Client: The target is a PepSY domain-containing protein from Pseudomonadota, possibly just one domain of it, and the binder is a nanobody.

Target: MKKIQSILMVSMLLGTISVPAMADNDERIYRENRNQYITHDKAREIAIESVGGGYVKHDDVDFEYNRQYGAHFEVEVHGQDGREYEIKIDAKTGKVLYKHQDQ

Starting nanobody: QVQLQESGGGLVQAGGSLRLSCAVSGIIVSENSMYWYRQAPGKQRELVAIILSSGTTFYADSAKGRFTISRDNTKNTVYLQMDNLKPEDTAVYYCNALVRGGEYWGQGTQVTVSS

Predicted starting complex, target first:
């Protein structure tokens, strides 16, 4: 799921403009604290390794900041085993926090 | 500007070997994941091999035991050593880099394996 697509689906309703501001907040947090975090490219590699090889589209690595996981990356991996994975990776340490096979 | 250029393809007899090269500029191969793909006529492009920045490698089932991905960091070049080639390996082989903000492909190099 892309944040932008979810924002666009809601944008036809009141409040959808503020949803782009939420995506801007996460990107702003990342940008302002970049020296504390791993890169998007590193998160992608960690995710690929965690599932034993696969493909991640360049826009399927999302930085998020929330209460449950703190600063983390969400990565969707198309595994070379043909399965889909959702991976959450700690943005400071690169530790895999969550791994779920969607299919 | 990121550029990827494959070379080393050609015509080879079944059972033979080829080494493909991918010369890379604009990014550092040792700091990025690098990929080999191939596309046979009338088929979808398929993954062949991955090398991560750590040096860890992954292979498609069709390539395991016959193909080896490697790199030379001083030449900023990625390789695909292909051994025990079969007619079904006939395809255009592509080098690929995937980074934030971009997906980069070479123009491809033709490999043709005759029986």
């Amino acid at each position: 799921m892309k944040k932008i697509q979810s924002i666009l689906m809601v944008s036809m309703l009141l409040g959808t403009i503020s949803v782009p501001a939420m995506a801007d907040n996460d990107e702003r947090i990342y940008r302002e604290n970049r020296n504390q975090y791993i890169t998007h490219d590193k998160a992608r590699e960690i995710a690929i390794e965690s599932v034993g090889g696969g493909y991640v589209k360049h826009d399927d690595v999302d930085f998020e900041y929330n209460r449950q996981y703190g600063a983390h990356f969400e990565v969707e991996v198309h595994g070379q085993d043909g399965r889909e994975y959702e991976i959450k990776i700690d943005a400071k340490t690169g530790k895999v926090l969550y791994k779920h096979q969607d299919q | 500007q990121v550029q990827l250029q494959e070379s080393g393809g050609g015509l080879v007899q079944a059972g033979g070997s080829l080494r493909l090269s991918c010369a890379v500029s604009g990014i550092i191969v040792s700091e990025n994941s690098m990929y080999w793909y191939r596309q046979a006529p009338g088929k979808q492009r398929e993954l062949v091999a991955i090398i991560l920045s750590s040096g860890t490698t992954f292979y498609a089932d069709s390539a395991k035991g016959r193909f080896t991905i490697s790199r030379d960091n001083t030449k900023n070049t990625v390789y695909l050593q292909m051994d025990n080639l079969k007619p079904e390996d006939t395809a255009v082989y592509y080098c690929n880099a995937l980074v934030r903000g971009g997906e980069y492909w070479g123009q491809g190099t033709q490999v043709t394996v005759s029986s």

Where is the site?

Consultant: It spans the target's helix from H40 to E49, the following loop from G52 to V56, and nearby Q80. Numbering is sequential along each chain, with no antibody scheme. All structures and binding effects here are computed predictions, not experimental measurements.

Client: What does the replacement S33G in the nanobody's CDR1 do?

Consultant: It is predicted to diminish binding sharply. S33 rests against the target's E45 and hydrogen-bonds to it through the backbone, whereas the mutant has no reliable pose. Glycine may be too small or flexible to hold this contact.

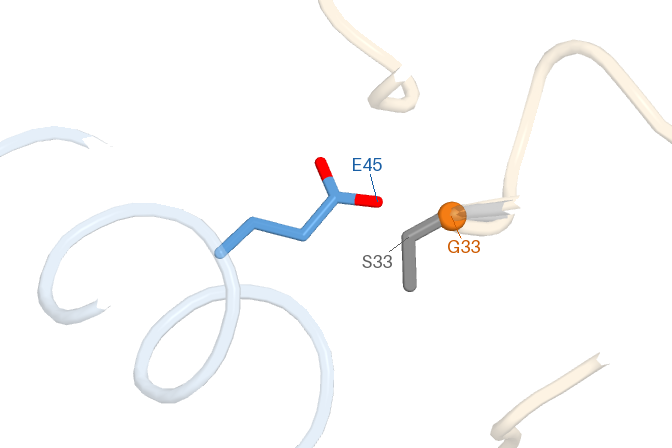
S33G overlaid on the earlier pose near E45, with the old side chain gray, the new residue orange and the target blue. Dashes in these pictures mark polar contacts in a single prediction; the discussion ignores those that don't recur across predictions.

Client: What about N32H in CDR1 with T56R in CDR2?

Consultant: This mutant is a better predicted binder and becomes the best design so far. Position 32 only grazes the target's D41 and E45 either way. Threonine hardly reaches the target's E49, but the longer, positive arginine forms a salt bridge with it. That plausibly helps, though the two replacements are not separated.

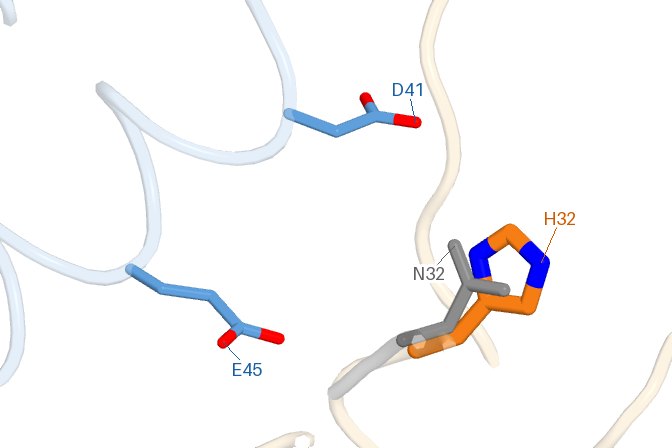
N32H beside the target's D41 and E45.

Client: Keeping both, what does S53I in CDR2 do?

Consultant: The modelled interaction gets much weaker. S53 hydrogen-bonds to the target's E45 through both backbone and side chain. Isoleucine is bulkier and lacks the hydroxyl, which may be why no dependable pose emerges.

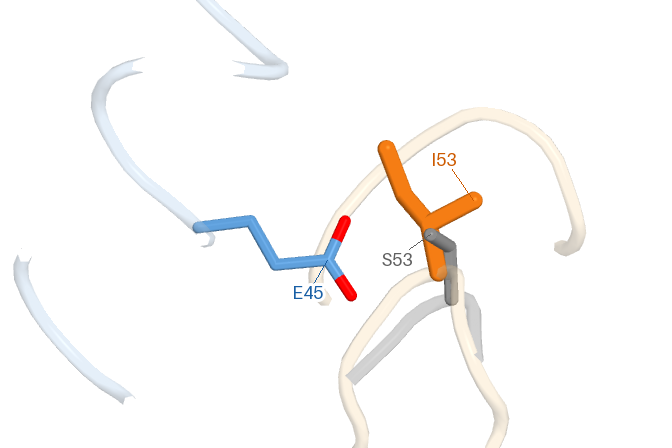
S53I beside the target's E45.

Client: And G101P in CDR3?

Consultant: It is predicted to boost binding and joins the best design so far. Both residues merely brush the target's H58, but the nanobody's Y35 now meets the target's I48, and its L47 meets G54 and Q80. Proline might act indirectly by restricting the loop.

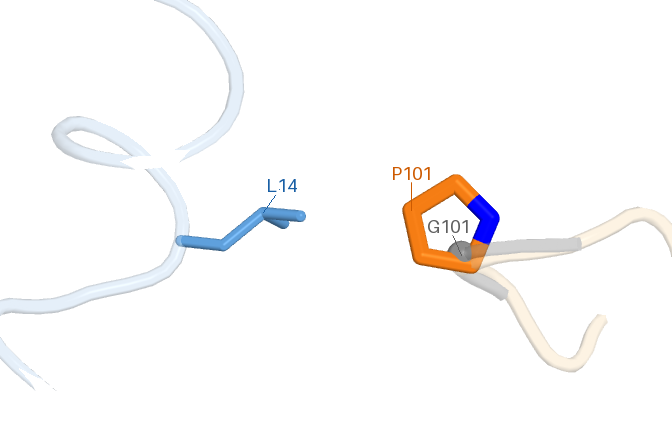
G101P near the target's L14, with the old binder overlaid on the new pose.

Client: How does R100K in CDR3 fare?

Consultant: It is a far poorer predicted binder. Lysine keeps the positive charge and the contact with the target's H40, but the backbone hydrogen bond to D41 disappears. A new bond from the nanobody's E103 to the target's H58 apparently cannot compensate.

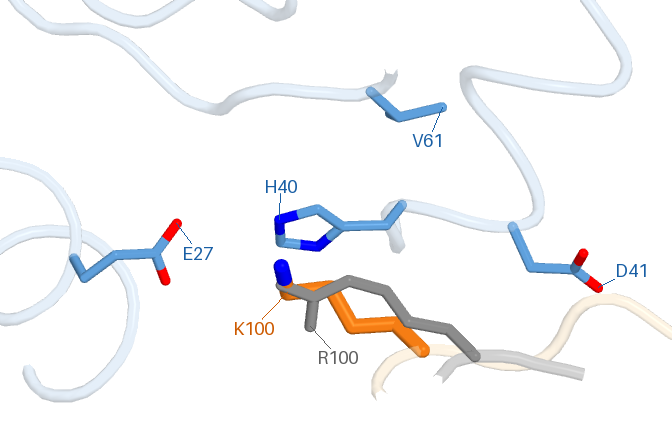
R100K with the target's E27, H40, D41 and V61.

Client: What about Y35N in CDR1 plus L98I in CDR3?

Consultant: The modelled interaction gets stronger, making this the best design so far. Position 35 gives up its contact with the target's I48. Isoleucine lies against the target's R44, as leucine does, and adds a backbone hydrogen bond to it, while the nanobody's L52 gains contact with E49. The fit may be closer, but neither replacement can take the credit alone.

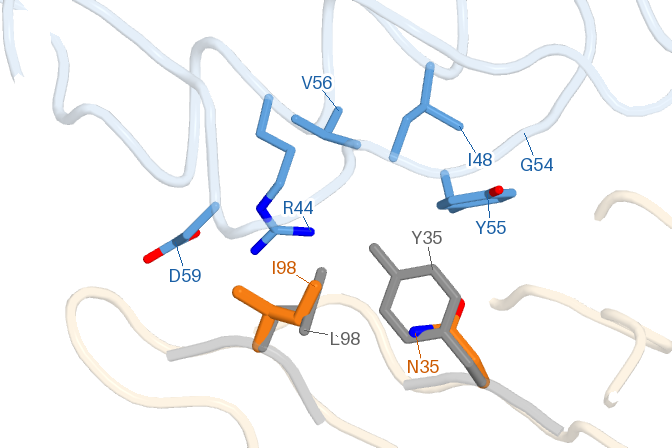
L98I and Y35N with the target's R44, I48, Y55 and V56.

Client: What if P101G restores the glycine?

Consultant: Predicted binding is essentially unchanged, so proline stays. It has no lasting target contact here, and glycine just skims the target's H58. The nanobody loses I98's hydrogen bond to R44 but gains one from E103 to the target's Y55, perhaps an even trade.

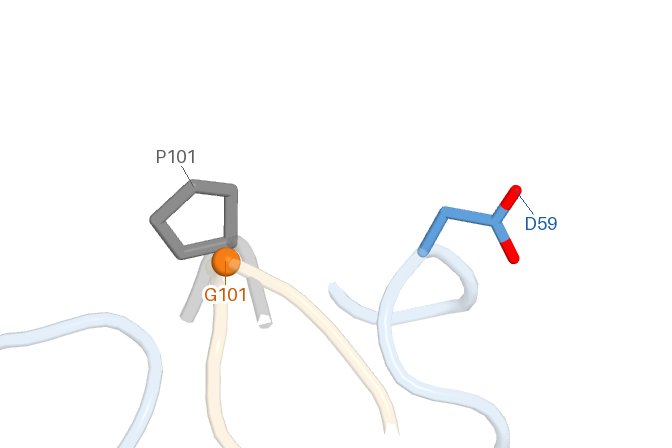
P101G near the target's D59.

Client: And S33A?

Consultant: The modelled interaction holds about level, and serine is retained. Alanine loses serine's hydrogen bond to the target's R44 but keeps the packing and backbone bond with E45. Given the glycine result, a small side chain seems to matter more than the hydroxyl.

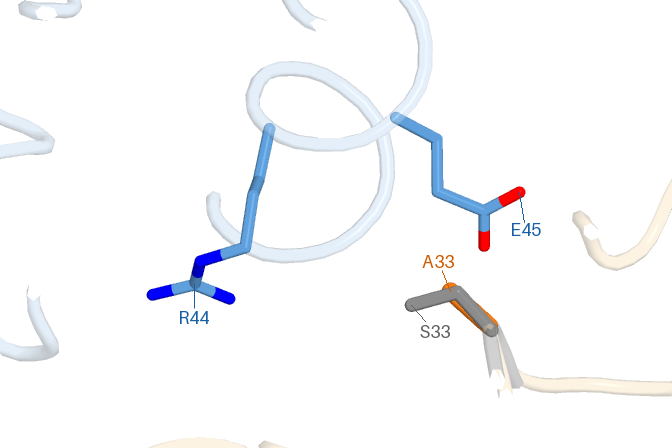
S33A with the target's R44 and E45.

Client: What about P101G together with G102S?

Consultant: The pair is predicted to diminish binding. Neither position grips the target before or after, yet I98 loses its bond to the target's R44, and R100 its contact with H40. Since P101G alone is neutral, serine or the combination may shift CDR3.

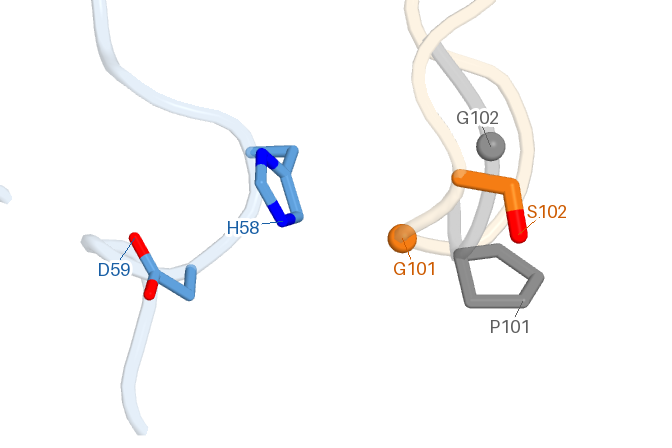
P101G and G102S near the target's H58 and D59.

Client: How about R56N with R100G?

Consultant: The result is a poorer predicted binder. At the target's E49, asparagine offers only a hydrogen bond in place of arginine's salt bridge and packing. Glycine keeps the backbone bond to D41 but loses the H40 contact, and the nanobody's I98 loses its bond to R44. Either replacement could be responsible.

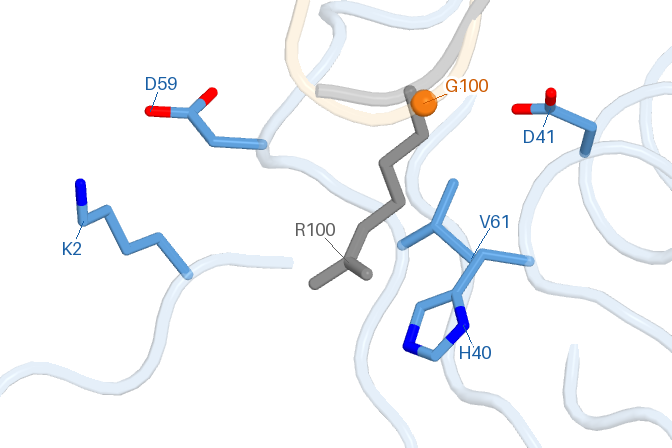
R100G with the target's H40, D41, D59 and V61.

Client: And L52Y with Y59L, both in CDR2?

Consultant: Predicted binding drops steeply, and the pose becomes uncertain. The nanobody's L52 nestles against the target's E45 and E49, while its Y59 scarcely contacts Q80. A tyrosine ring could crowd the helix, though Y59L may also contribute.

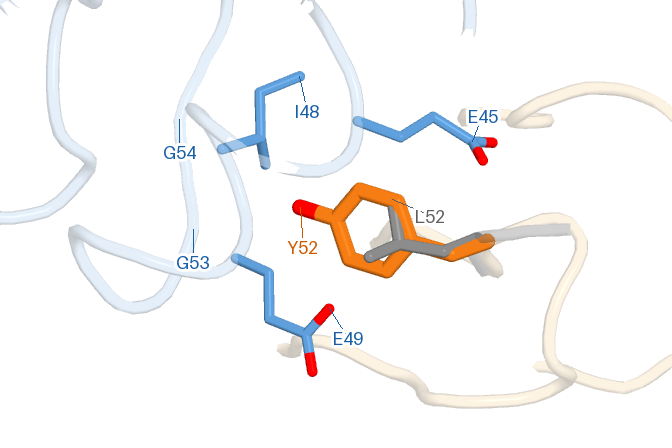
L52Y overlaid on the earlier pose, near the target's E45, I48 and E49.

Client: What do S53D and R100K do together?

Consultant: They make a much poorer predicted binder, with no trustworthy pose. Aspartate puts a negative charge where serine bonds to the target's acidic E45, so repulsion is plausible. However, R100K alone is already very damaging in an earlier design.

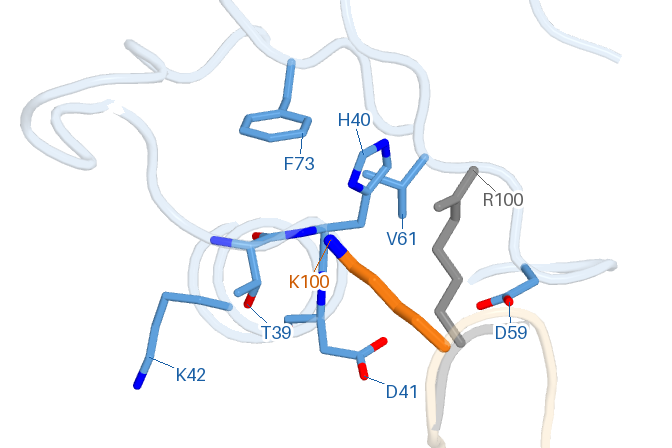
R100K overlaid on the earlier pose, near the target's H40, D41 and K42.

Client: And R100D alone?

Consultant: The modelled interaction gets weaker. Aspartate preserves the contact with the target's H40 and the backbone bond to D41, although the nanobody's I98 loses its bond to R44. A negative charge may sit badly beside D41, but lysine's result shows that charge is not the whole story.

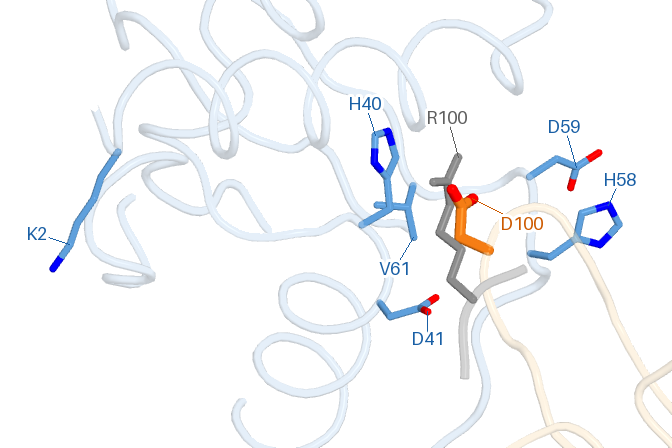
R100D with the target's H40, D41, H58 and D59.

Client: What does F58Q in CDR2 do?

Consultant: It is predicted to diminish binding greatly, leaving no convincing pose. The nanobody's F58 covers the target's E49, G52 and G53. Glycines expose their backbone to a flat ring, and flexible, polar glutamine is probably a poor substitute.

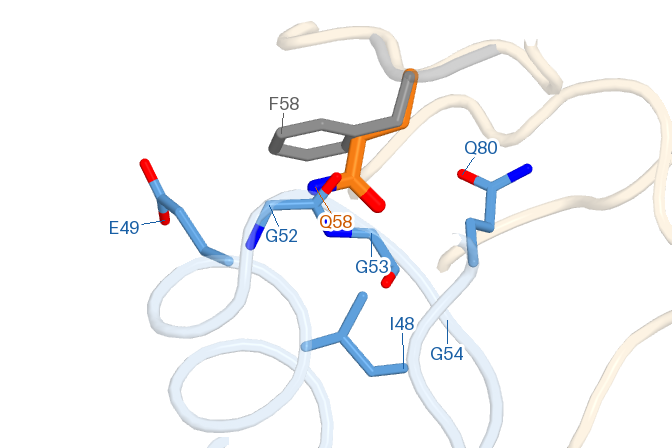
F58Q overlaid on the earlier pose, near the target's E49, G52 and G53.

Client: How about R100I with P101Q?

Consultant: Predicted binding barely moves, so neither is adopted. Isoleucine keeps arginine's H40 contact and backbone bond to the target's D41, and also leans on D41. Glutamine only grazes the target, while the nanobody's E103 gains contact with its H58. With this neighbour, at least, position 100 seems to need no positive charge.

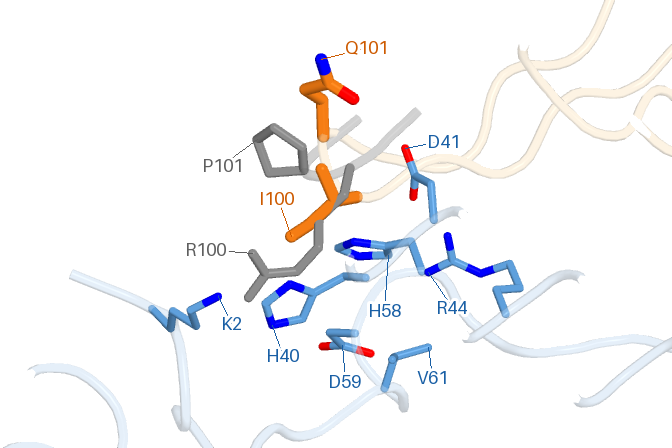
R100I and P101Q with the target's H40, D41, R44 and H58.

Client: And I98L with G102L?

Consultant: This combination is a poorer predicted binder. Leucine at 98 keeps both interactions with the target's R44 and adds contact with H58, while position 102 still has no steady partner. The nanobody's L52 loses contact with E49, but the contacts do not clearly explain the decline.

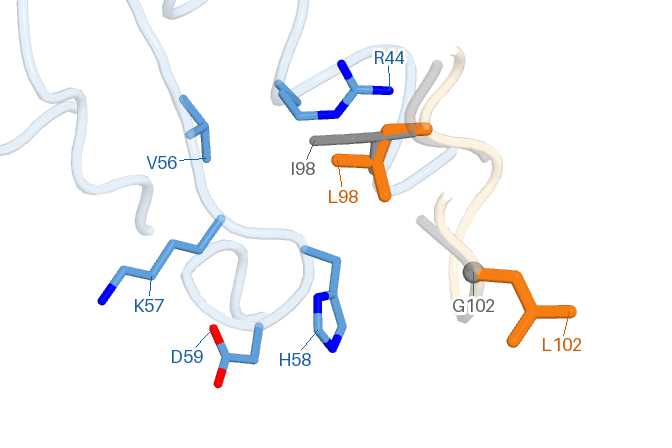
I98L and G102L with the target's R44, V56 and H58.

Client: What about L52V with S53D?

Consultant: The modelled interaction gets far weaker, and no credible pose remains. Valine shortens the side chain lying against the target's E45 and E49, and aspartate again brings like charges together at E45. Either could unseat CDR2.

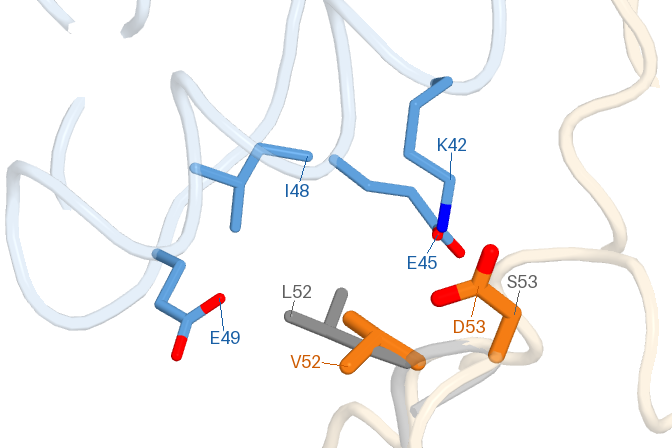
S53D and L52V overlaid on the earlier pose, near the target's K42, E45 and E49.

Client: And G102H?

Consultant: It makes little difference to predicted binding, and glycine stays. Neither residue makes lasting contact with the target, which probably leaves room for histidine.

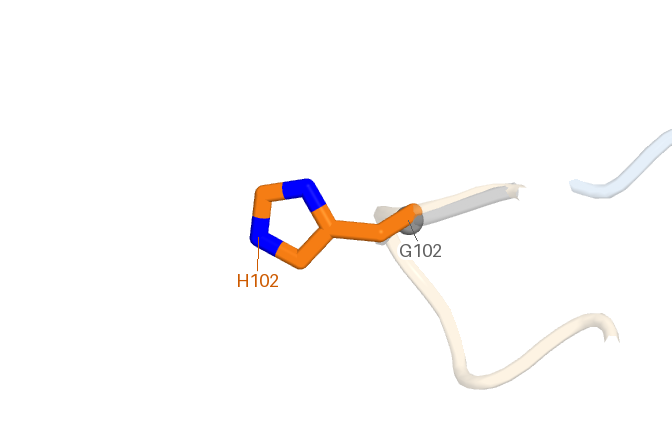
G102H, with no target residue close enough to be drawn.

Client: Which design is best overall?

Consultant: The one carrying N32H, Y35N, T56R, L98I and G101P. It is a far better predicted binder than the start, with a confidently modelled interface.

Final nanobody: QVQLQESGGGLVQAGGSLRLSCAVSGIIVSEHSMNWYRQAPGKQRELVAIILSSGRTFYADSAKGRFTISRDNTKNTVYLQMDNLKPEDTAVYYCNAIVRPGEYWGQGTQVTVSS

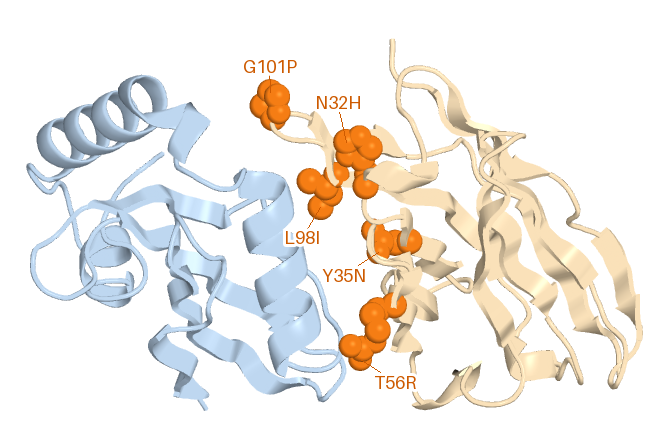
The final complex, with the target pale blue, the binder pale orange and side chains differing from the start as orange spheres.

Client: What does this target want from a binder?

Consultant: The predictions favor surrounding the target's E45 with a small side chain at nanobody position 33, serine at 53 and leucine at 52. They favor an aromatic ring at 58 over the target's G52 and G53, alongside the nanobody's L47 and I50 on the same loop. Arginine at 56 complements the target's E49, and isoleucine at 98 suits R44, though both arrive with other replacements. Position 100 should keep its contact with the target's H40 and backbone bond to D41, as arginine does, or isoleucine when paired with Q101.

The predictions argue against glycine at 33, isoleucine at 53, glutamine at 58, and lysine or aspartate at 100. Aspartate at 53 and resizing the side chain at 52 also look risky, although that evidence comes only from paired replacements.